# Minibinder variants against RsmD

The target is 16S rRNA (guanine(966)-N(2))-methyltransferase RsmD from Bacillota.

Target sequence: MRIISGIRRGHKLFEFEGDDVRPTTDRVKESVFNIIQTFIPDAVCLDMFAGSGALSFEAISRGAKKAVCLDKDKRSIDIIKKNANSLDFSDYCEIINTSCFDYMERAKEKFDVIFLDPPYNKNFIEPVLECIVKNNLLNEDGIVVLESDGTDFHDDFDGLEMYRQRKYGRTYITVYKKNN

Starting binder: QRLRFGRLIYIQAILDGGKIVYLRKRGRRKFLQVDGEIRELTSEEFRAVLREIRELDPPIEIIVEREQ

Predicted complex (target, then binder):
């Protein structure tokens, strides 16, 4: 995995070893950012299941203001910190070892871009989307960027409107906008 | 090698009539260039321009590059 564009284009990221984490491919990441690039400059980003930080660091490289990176796994947190240091992005990242649900209940900050790339279990998607709306986490022009292996989830969420959906191989990218 | 964050990011659009628009961010400073004329934008103006670009039909090509 590498930074595709922006001020750190071409820099490689440290990644997981093992089978319990699904990494985003360079191709899928490129496709995500082709859809959302106009939302990125000056954006405050939240990464719910940050993994190695690949989405967050791409956003920062492309002009995002800051990224809050969440992950429940301490191994992920260590890799995110190592990548942030390697990229010289530590000042643009807040890195928190927490569940996204615990974070959302206490968050005092609103976001322009929320990345939602949960593990294989689709049972996280709808509860997280509902909590994003319930806790009012999106700024006026804010978006949620969902990465999934299917589209079997509700299209109709109070407060969210589907903006775009694209398929790349077996991966779907769904972008929701804040409704009003 | 230390580069200022956001120094070299721009978006290029071609409007009806062939006008070329560049939207640039250099650190915290934002600029709009239309037909060679450059104007500095507030953060709110910058966001408003991005909103307008999003609504273009057909969608424009987005270029994110390091400015020399």

All structures and binding changes here are computed predictions, not experimental observations.

## Arg7 to Met, Glu44 to Arg

These binder swaps are predicted to boost binding greatly. In the first strand, Arg7 has no steady partner, whereas Met7 nestles against target Ile7, Ile60 and Tyr92, a hydrophobic patch that plausibly prefers an uncharged chain. Helix position 44 makes no lasting contact either way. The binder shifts, and its Phe5 gains a backbone hydrogen bond to target Tyr92. This variant becomes the parent sequence.

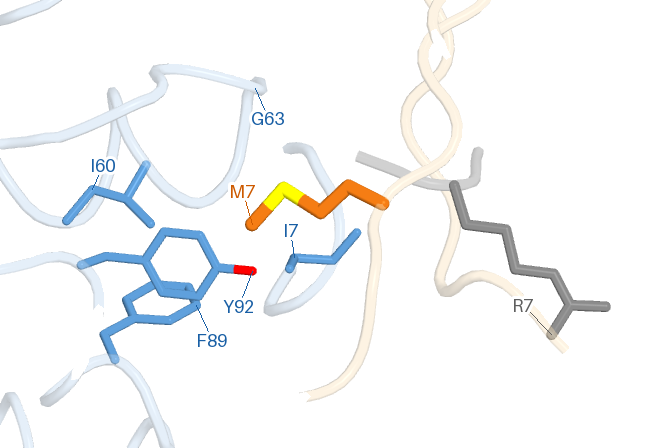
Arg7 (gray) to Met (orange), with target Ile7, Ile60 and Tyr92 in blue. Dashes in these pictures mark polar contacts in a single prediction; the text goes by what most predictions agree on, which may be fewer bonds.

## Arg54 to Met, Ile62 to Thr

Predicted binding diminishes sharply, leaving no reliable placement on the target. Helix residue Arg54 lies against target Thr38 and Phe39 and hydrogen-bonds to the Thr38 backbone, which methionine's side chain cannot do. Threonine also shrinks the strand residue touching target Gln37.

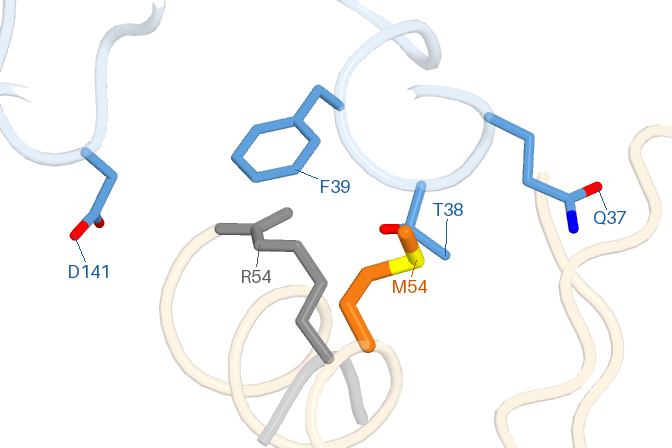
Arg54 to Met, overlaid on the parent pose near target Thr38 and Phe39.

## Ile60 to Gln, Val64 to Asn

This pair is predicted to diminish binding severely. In the parent's last strand, Ile60 meets target Gln37, and Val64 meets target Ile7, Arg62 and Gly63. Polar amides may suit these contacts poorly, though the variant's pose is uncertain.

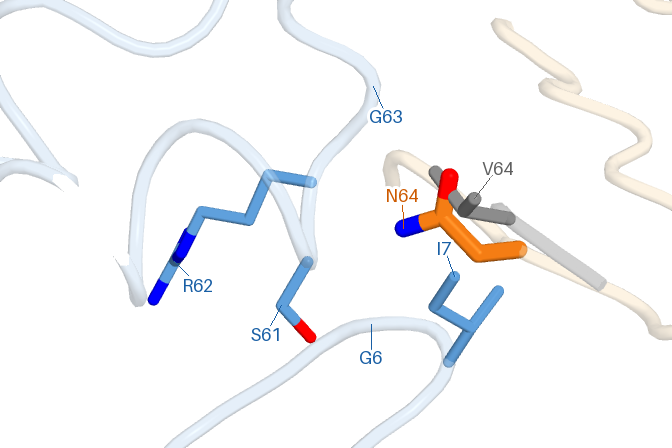
Val64 to Asn, beside target Ile7, Arg62 and Gly63.

## Leu50 to Val, Arg51 to Leu

Modelled binding is greatly diminished, with no dependable pose. In the binder's helix, Leu50 only grazes target Thr38 and Pro41, while Arg51 forms a salt bridge with target Asp141. Leucine cannot keep that charge pair, which may contribute.

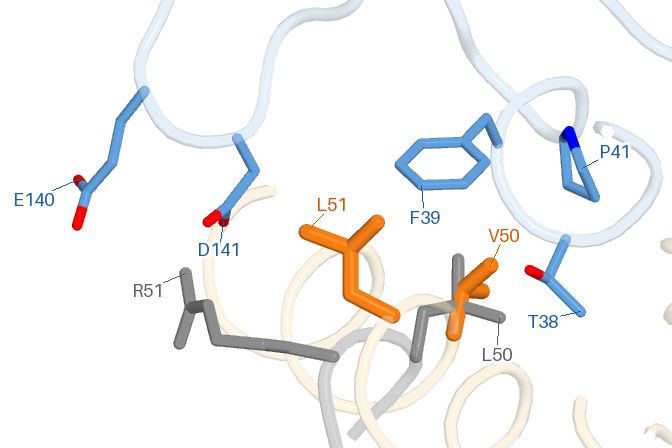
Leu50 to Val and Arg51 to Leu, overlaid on the parent pose near target Pro41 and Asp141.

## Arg4 to Lys, Arg54 to Met

The swaps are expected to diminish binding strongly, and the docking is unresolved. Binder loop residue Arg4 touches and hydrogen-bonds to target Tyr92; lysine keeps its charge but not its flat guanidinium group. Methionine again removes the donor to target Thr38.

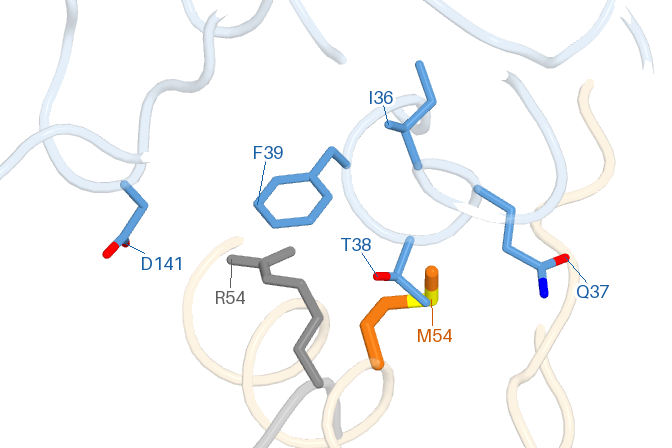
Arg54 to Met, laid onto the parent pose by target Gln37, Thr38 and Phe39.

## Ile60 to Phe, Ile62 to Thr

Computed binding diminishes steeply. Both binder isoleucines rest against target Gln37. A bulky ring and a small polar group may spoil that fit, but no trustworthy pose shows how.

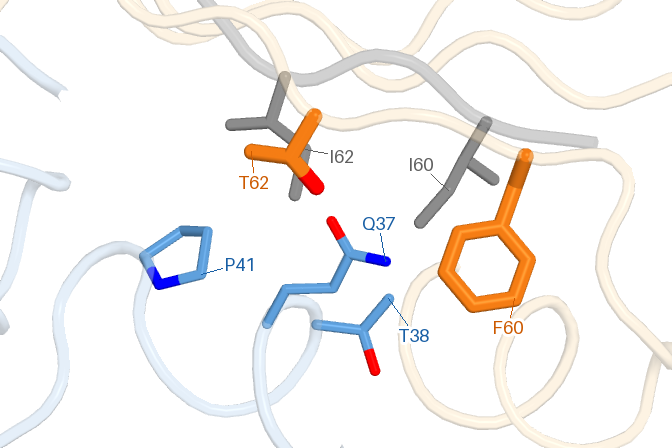
Ile60 to Phe and Ile62 to Thr, with target Gln37, Thr38 and Pro41.

## Arg4 to Val, Arg51 to Thr

Replacing these arginines is predicted to diminish binding greatly. The short, neutral replacements probably forfeit the hydrogen bond to target Tyr92 along with the salt bridge to target Asp141. The binder finds no convincing position.

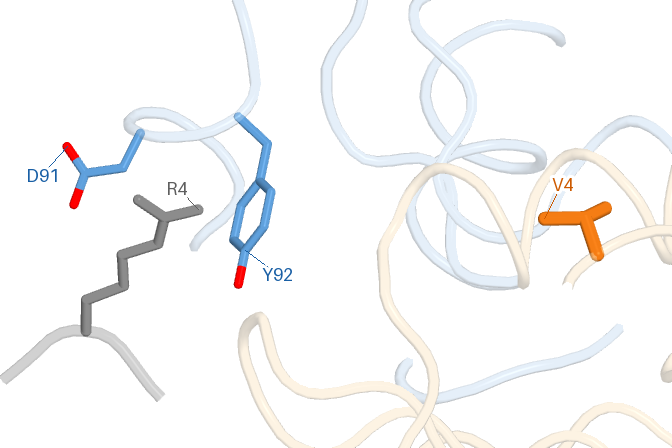
Arg4 to Val, overlaid on the parent pose near target Asp91 and Tyr92.

## Arg4 to Leu, Val64 to Asp

Predicted binding is heavily diminished, and the pose is unclear. Leucine's side chain cannot hydrogen-bond to target Tyr92. Aspartate would put a charge beside nonpolar target Ile7, perhaps a cost despite nearby target Arg62.

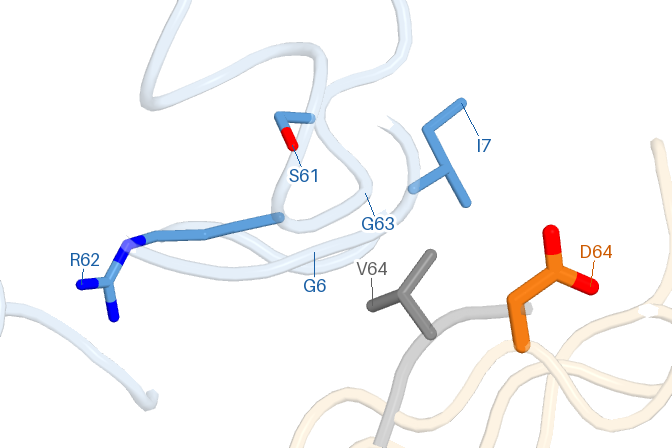
Val64 to Asp, overlaid on the parent pose near target Ile7 and Arg62.

## Ile11 to Leu, Arg66 to Tyr

Together these strand swaps diminish predicted binding sharply. Tyr66 removes a like-charge approach to target Arg8 and touches target Gly6 and Ile7, but Leu11 loses isoleucine's contact with target Pro41. The binder shifts, and its Met7 leaves target Ile60 and Tyr92. Those losses seem to outweigh new helix contacts with target Thr38 and Pro41.

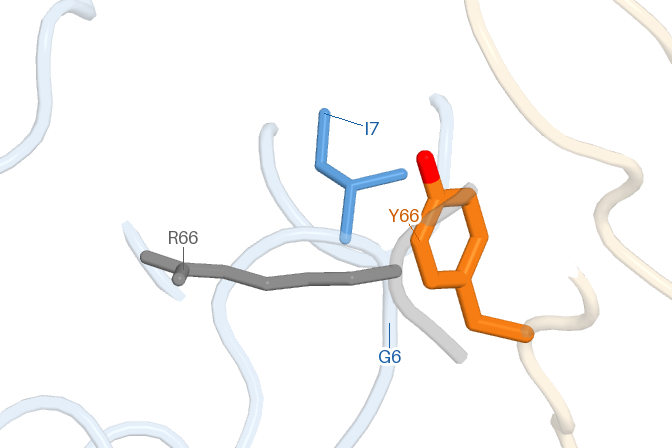
Arg66 to Tyr near target Gly6 and Ile7, with the parent overlaid on the new pose.

## Ile9 to Val, Arg54 to Lys

These conservative swaps are predicted to diminish binding severely, with no settled placement. Valine shortens the strand residue touching target Pro41 and Gly63, and lysine may not reproduce arginine's bond to the backbone of target Thr38.

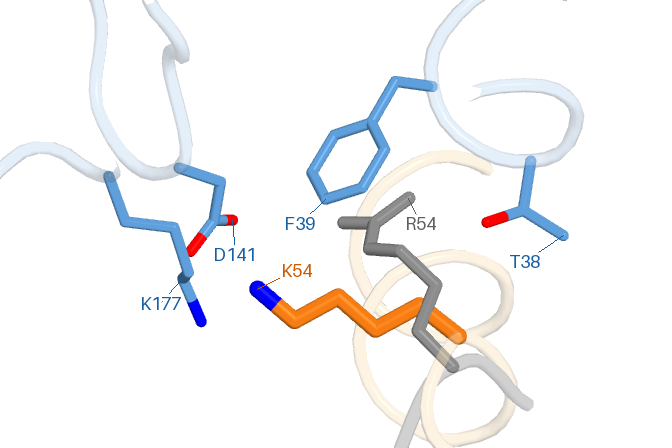
Arg54 to Lys, overlaid on the parent pose near target Thr38 and Phe39.

## Lys25 to Arg, Glu65 to Phe

Modelled binding diminishes greatly, and no credible pose emerges. On the binder's strands, Lys25 forms a salt bridge with target Asp42, while Glu65 only brushes target Ile7. Arginine keeps the positive charge, so these contacts do not explain the drop.

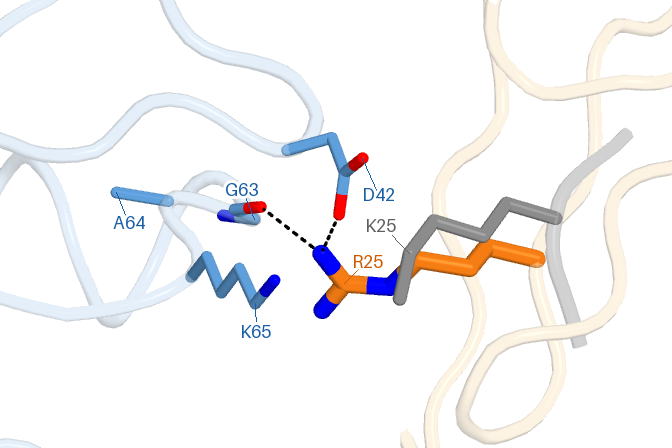
Lys25 to Arg, beside target Asp42 and Lys65.

## Val64 to Gln, Glu65 to Tyr

The prediction is for greatly diminished binding, without a reliable pose. Glutamine is another polar replacement facing target Ile7, Arg62 and Gly63, where compact valine may fit better. Tyrosine's bulk at the interface edge could also matter.

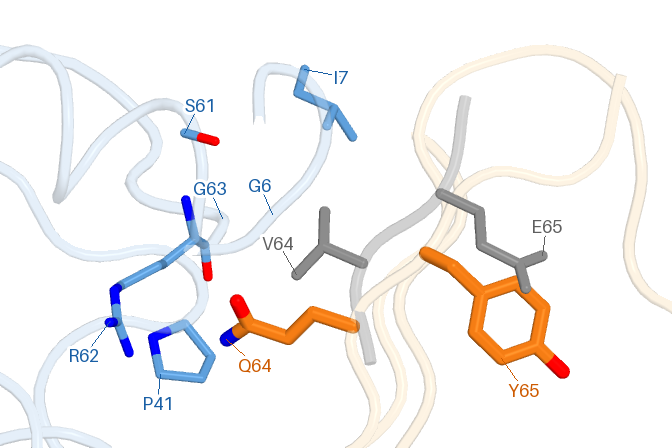
Val64 to Gln and Glu65 to Tyr, overlaid on the parent pose near target Ile7 and Arg62.

## Leu3 to Pro, Arg28 to Glu

These loop swaps are predicted to boost binding. Neither old residue has a steady target partner. Now Pro3 rests against target Asp91 and Tyr92, and the charge reversal gives Glu28 a salt bridge with target Lys65. Binder Arg4 gains a salt bridge and a backbone hydrogen bond to target Asp91, perhaps because proline stiffens its loop. Both swaps join the parent sequence.

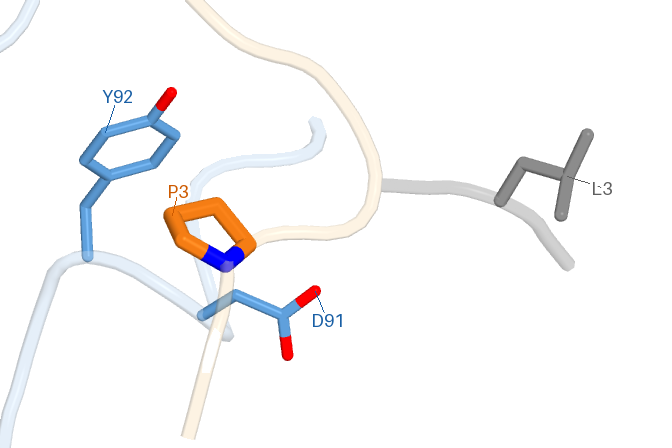
Leu3 to Pro near target Asp91 and Tyr92, with the old binder overlaid on the new pose.

## Ile11 to Trp, Arg66 to Tyr

Computed binding is strongly diminished. Trp11 loses the contact with target Pro41, and Tyr66 touches target Gly6 but gives up the salt bridge that Arg66 now makes with target Asp88. The binder shifts, gaining contacts at target Thr38 and Pro41 while its Arg4 loses bonds to target Asp88 and Asp91, apparently a poor trade.

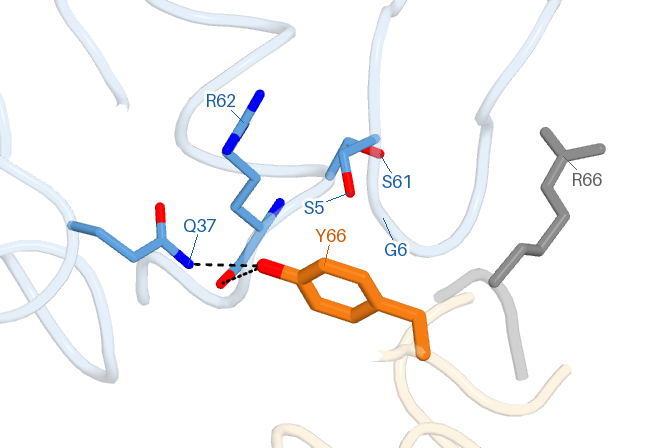
Arg66 to Tyr near target Gly6 and Arg62, with the parent overlaid on the new pose.

## Pro3 to Arg, Val64 to Ala

This combination is predicted to diminish binding greatly. Arg3 loses proline's hold on target Asp91 and Tyr92, and neighboring binder Arg4 and Phe5 lose their bonds to those residues. Ala64 touches target Gly6 instead of Ile7, Arg62 and Gly63, so it may be too small.

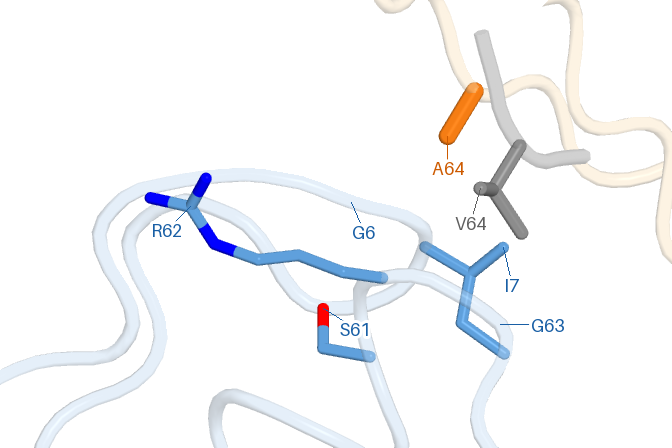
Val64 to Ala, with target Gly6, Ile7 and Arg62.

## Glu28 to Asp, Arg66 to Lys

Predicted binding is essentially unchanged. The shorter Asp28 loses the salt bridge to target Lys65, and Lys66 loses the one to target Asp88 while staying near target Arg8. Both bridges therefore appear dispensable. The parent sequence is kept.

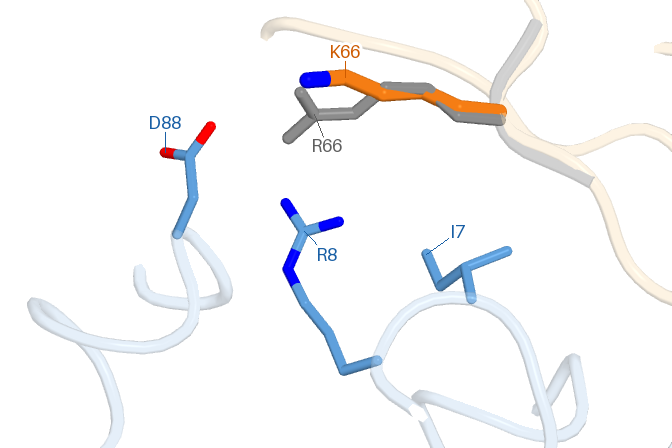
Arg66 to Lys, with target Ile7, Arg8 and Asp88.

## The final design

The best design carries Leu3 to Pro, Arg7 to Met, Arg28 to Glu and Glu44 to Arg, together predicted to boost binding greatly over the start.

Final binder: QRPRFGMLIYIQAILDGGKIVYLRKRGERKFLQVDGEIRELTSREFRAVLREIRELDPPIEIIVEREQ

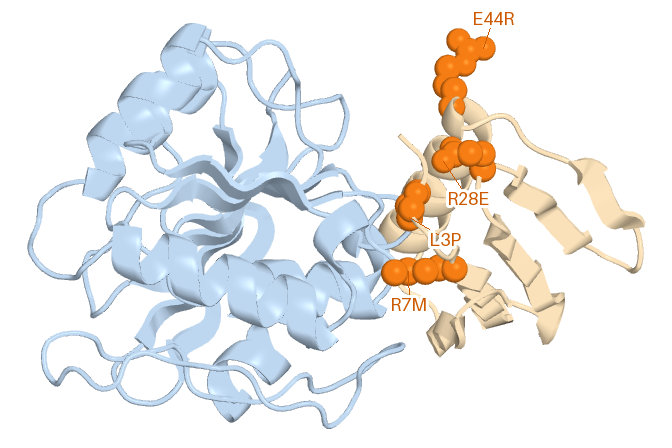
The final complex, with the target pale blue, the binder pale orange and changed side chains as orange spheres.

## What the predictions favor

Every variant changes two residues, so preferences at single positions are inferences.

The predictions favor nonpolar binder side chains around target Ile7 and Tyr92: Pro3, Phe5, Met7 and a valine-sized residue at 64. Binder Ile9, Ile11, Phe46 and Ile62 similarly cover target Pro41.

Around these, positive binder residues meet target acids: Arg4 pairs with Asp88 and Asp91, Lys25 and Lys30 with Asp42, and Arg51 with Glu140 and Asp141. Binder Arg54 hydrogen-bonds to the backbone of target Thr38. Binder positions 28 and 66 tolerate the charge-preserving swaps tried.

The predictions disfavor variants that replace binder Arg4, Arg51 or Arg54, reshape the strand isoleucines, or make position 64 polar, charged or smaller. They also warn against gaining new contacts at the expense of those around target Asp91 and Tyr92.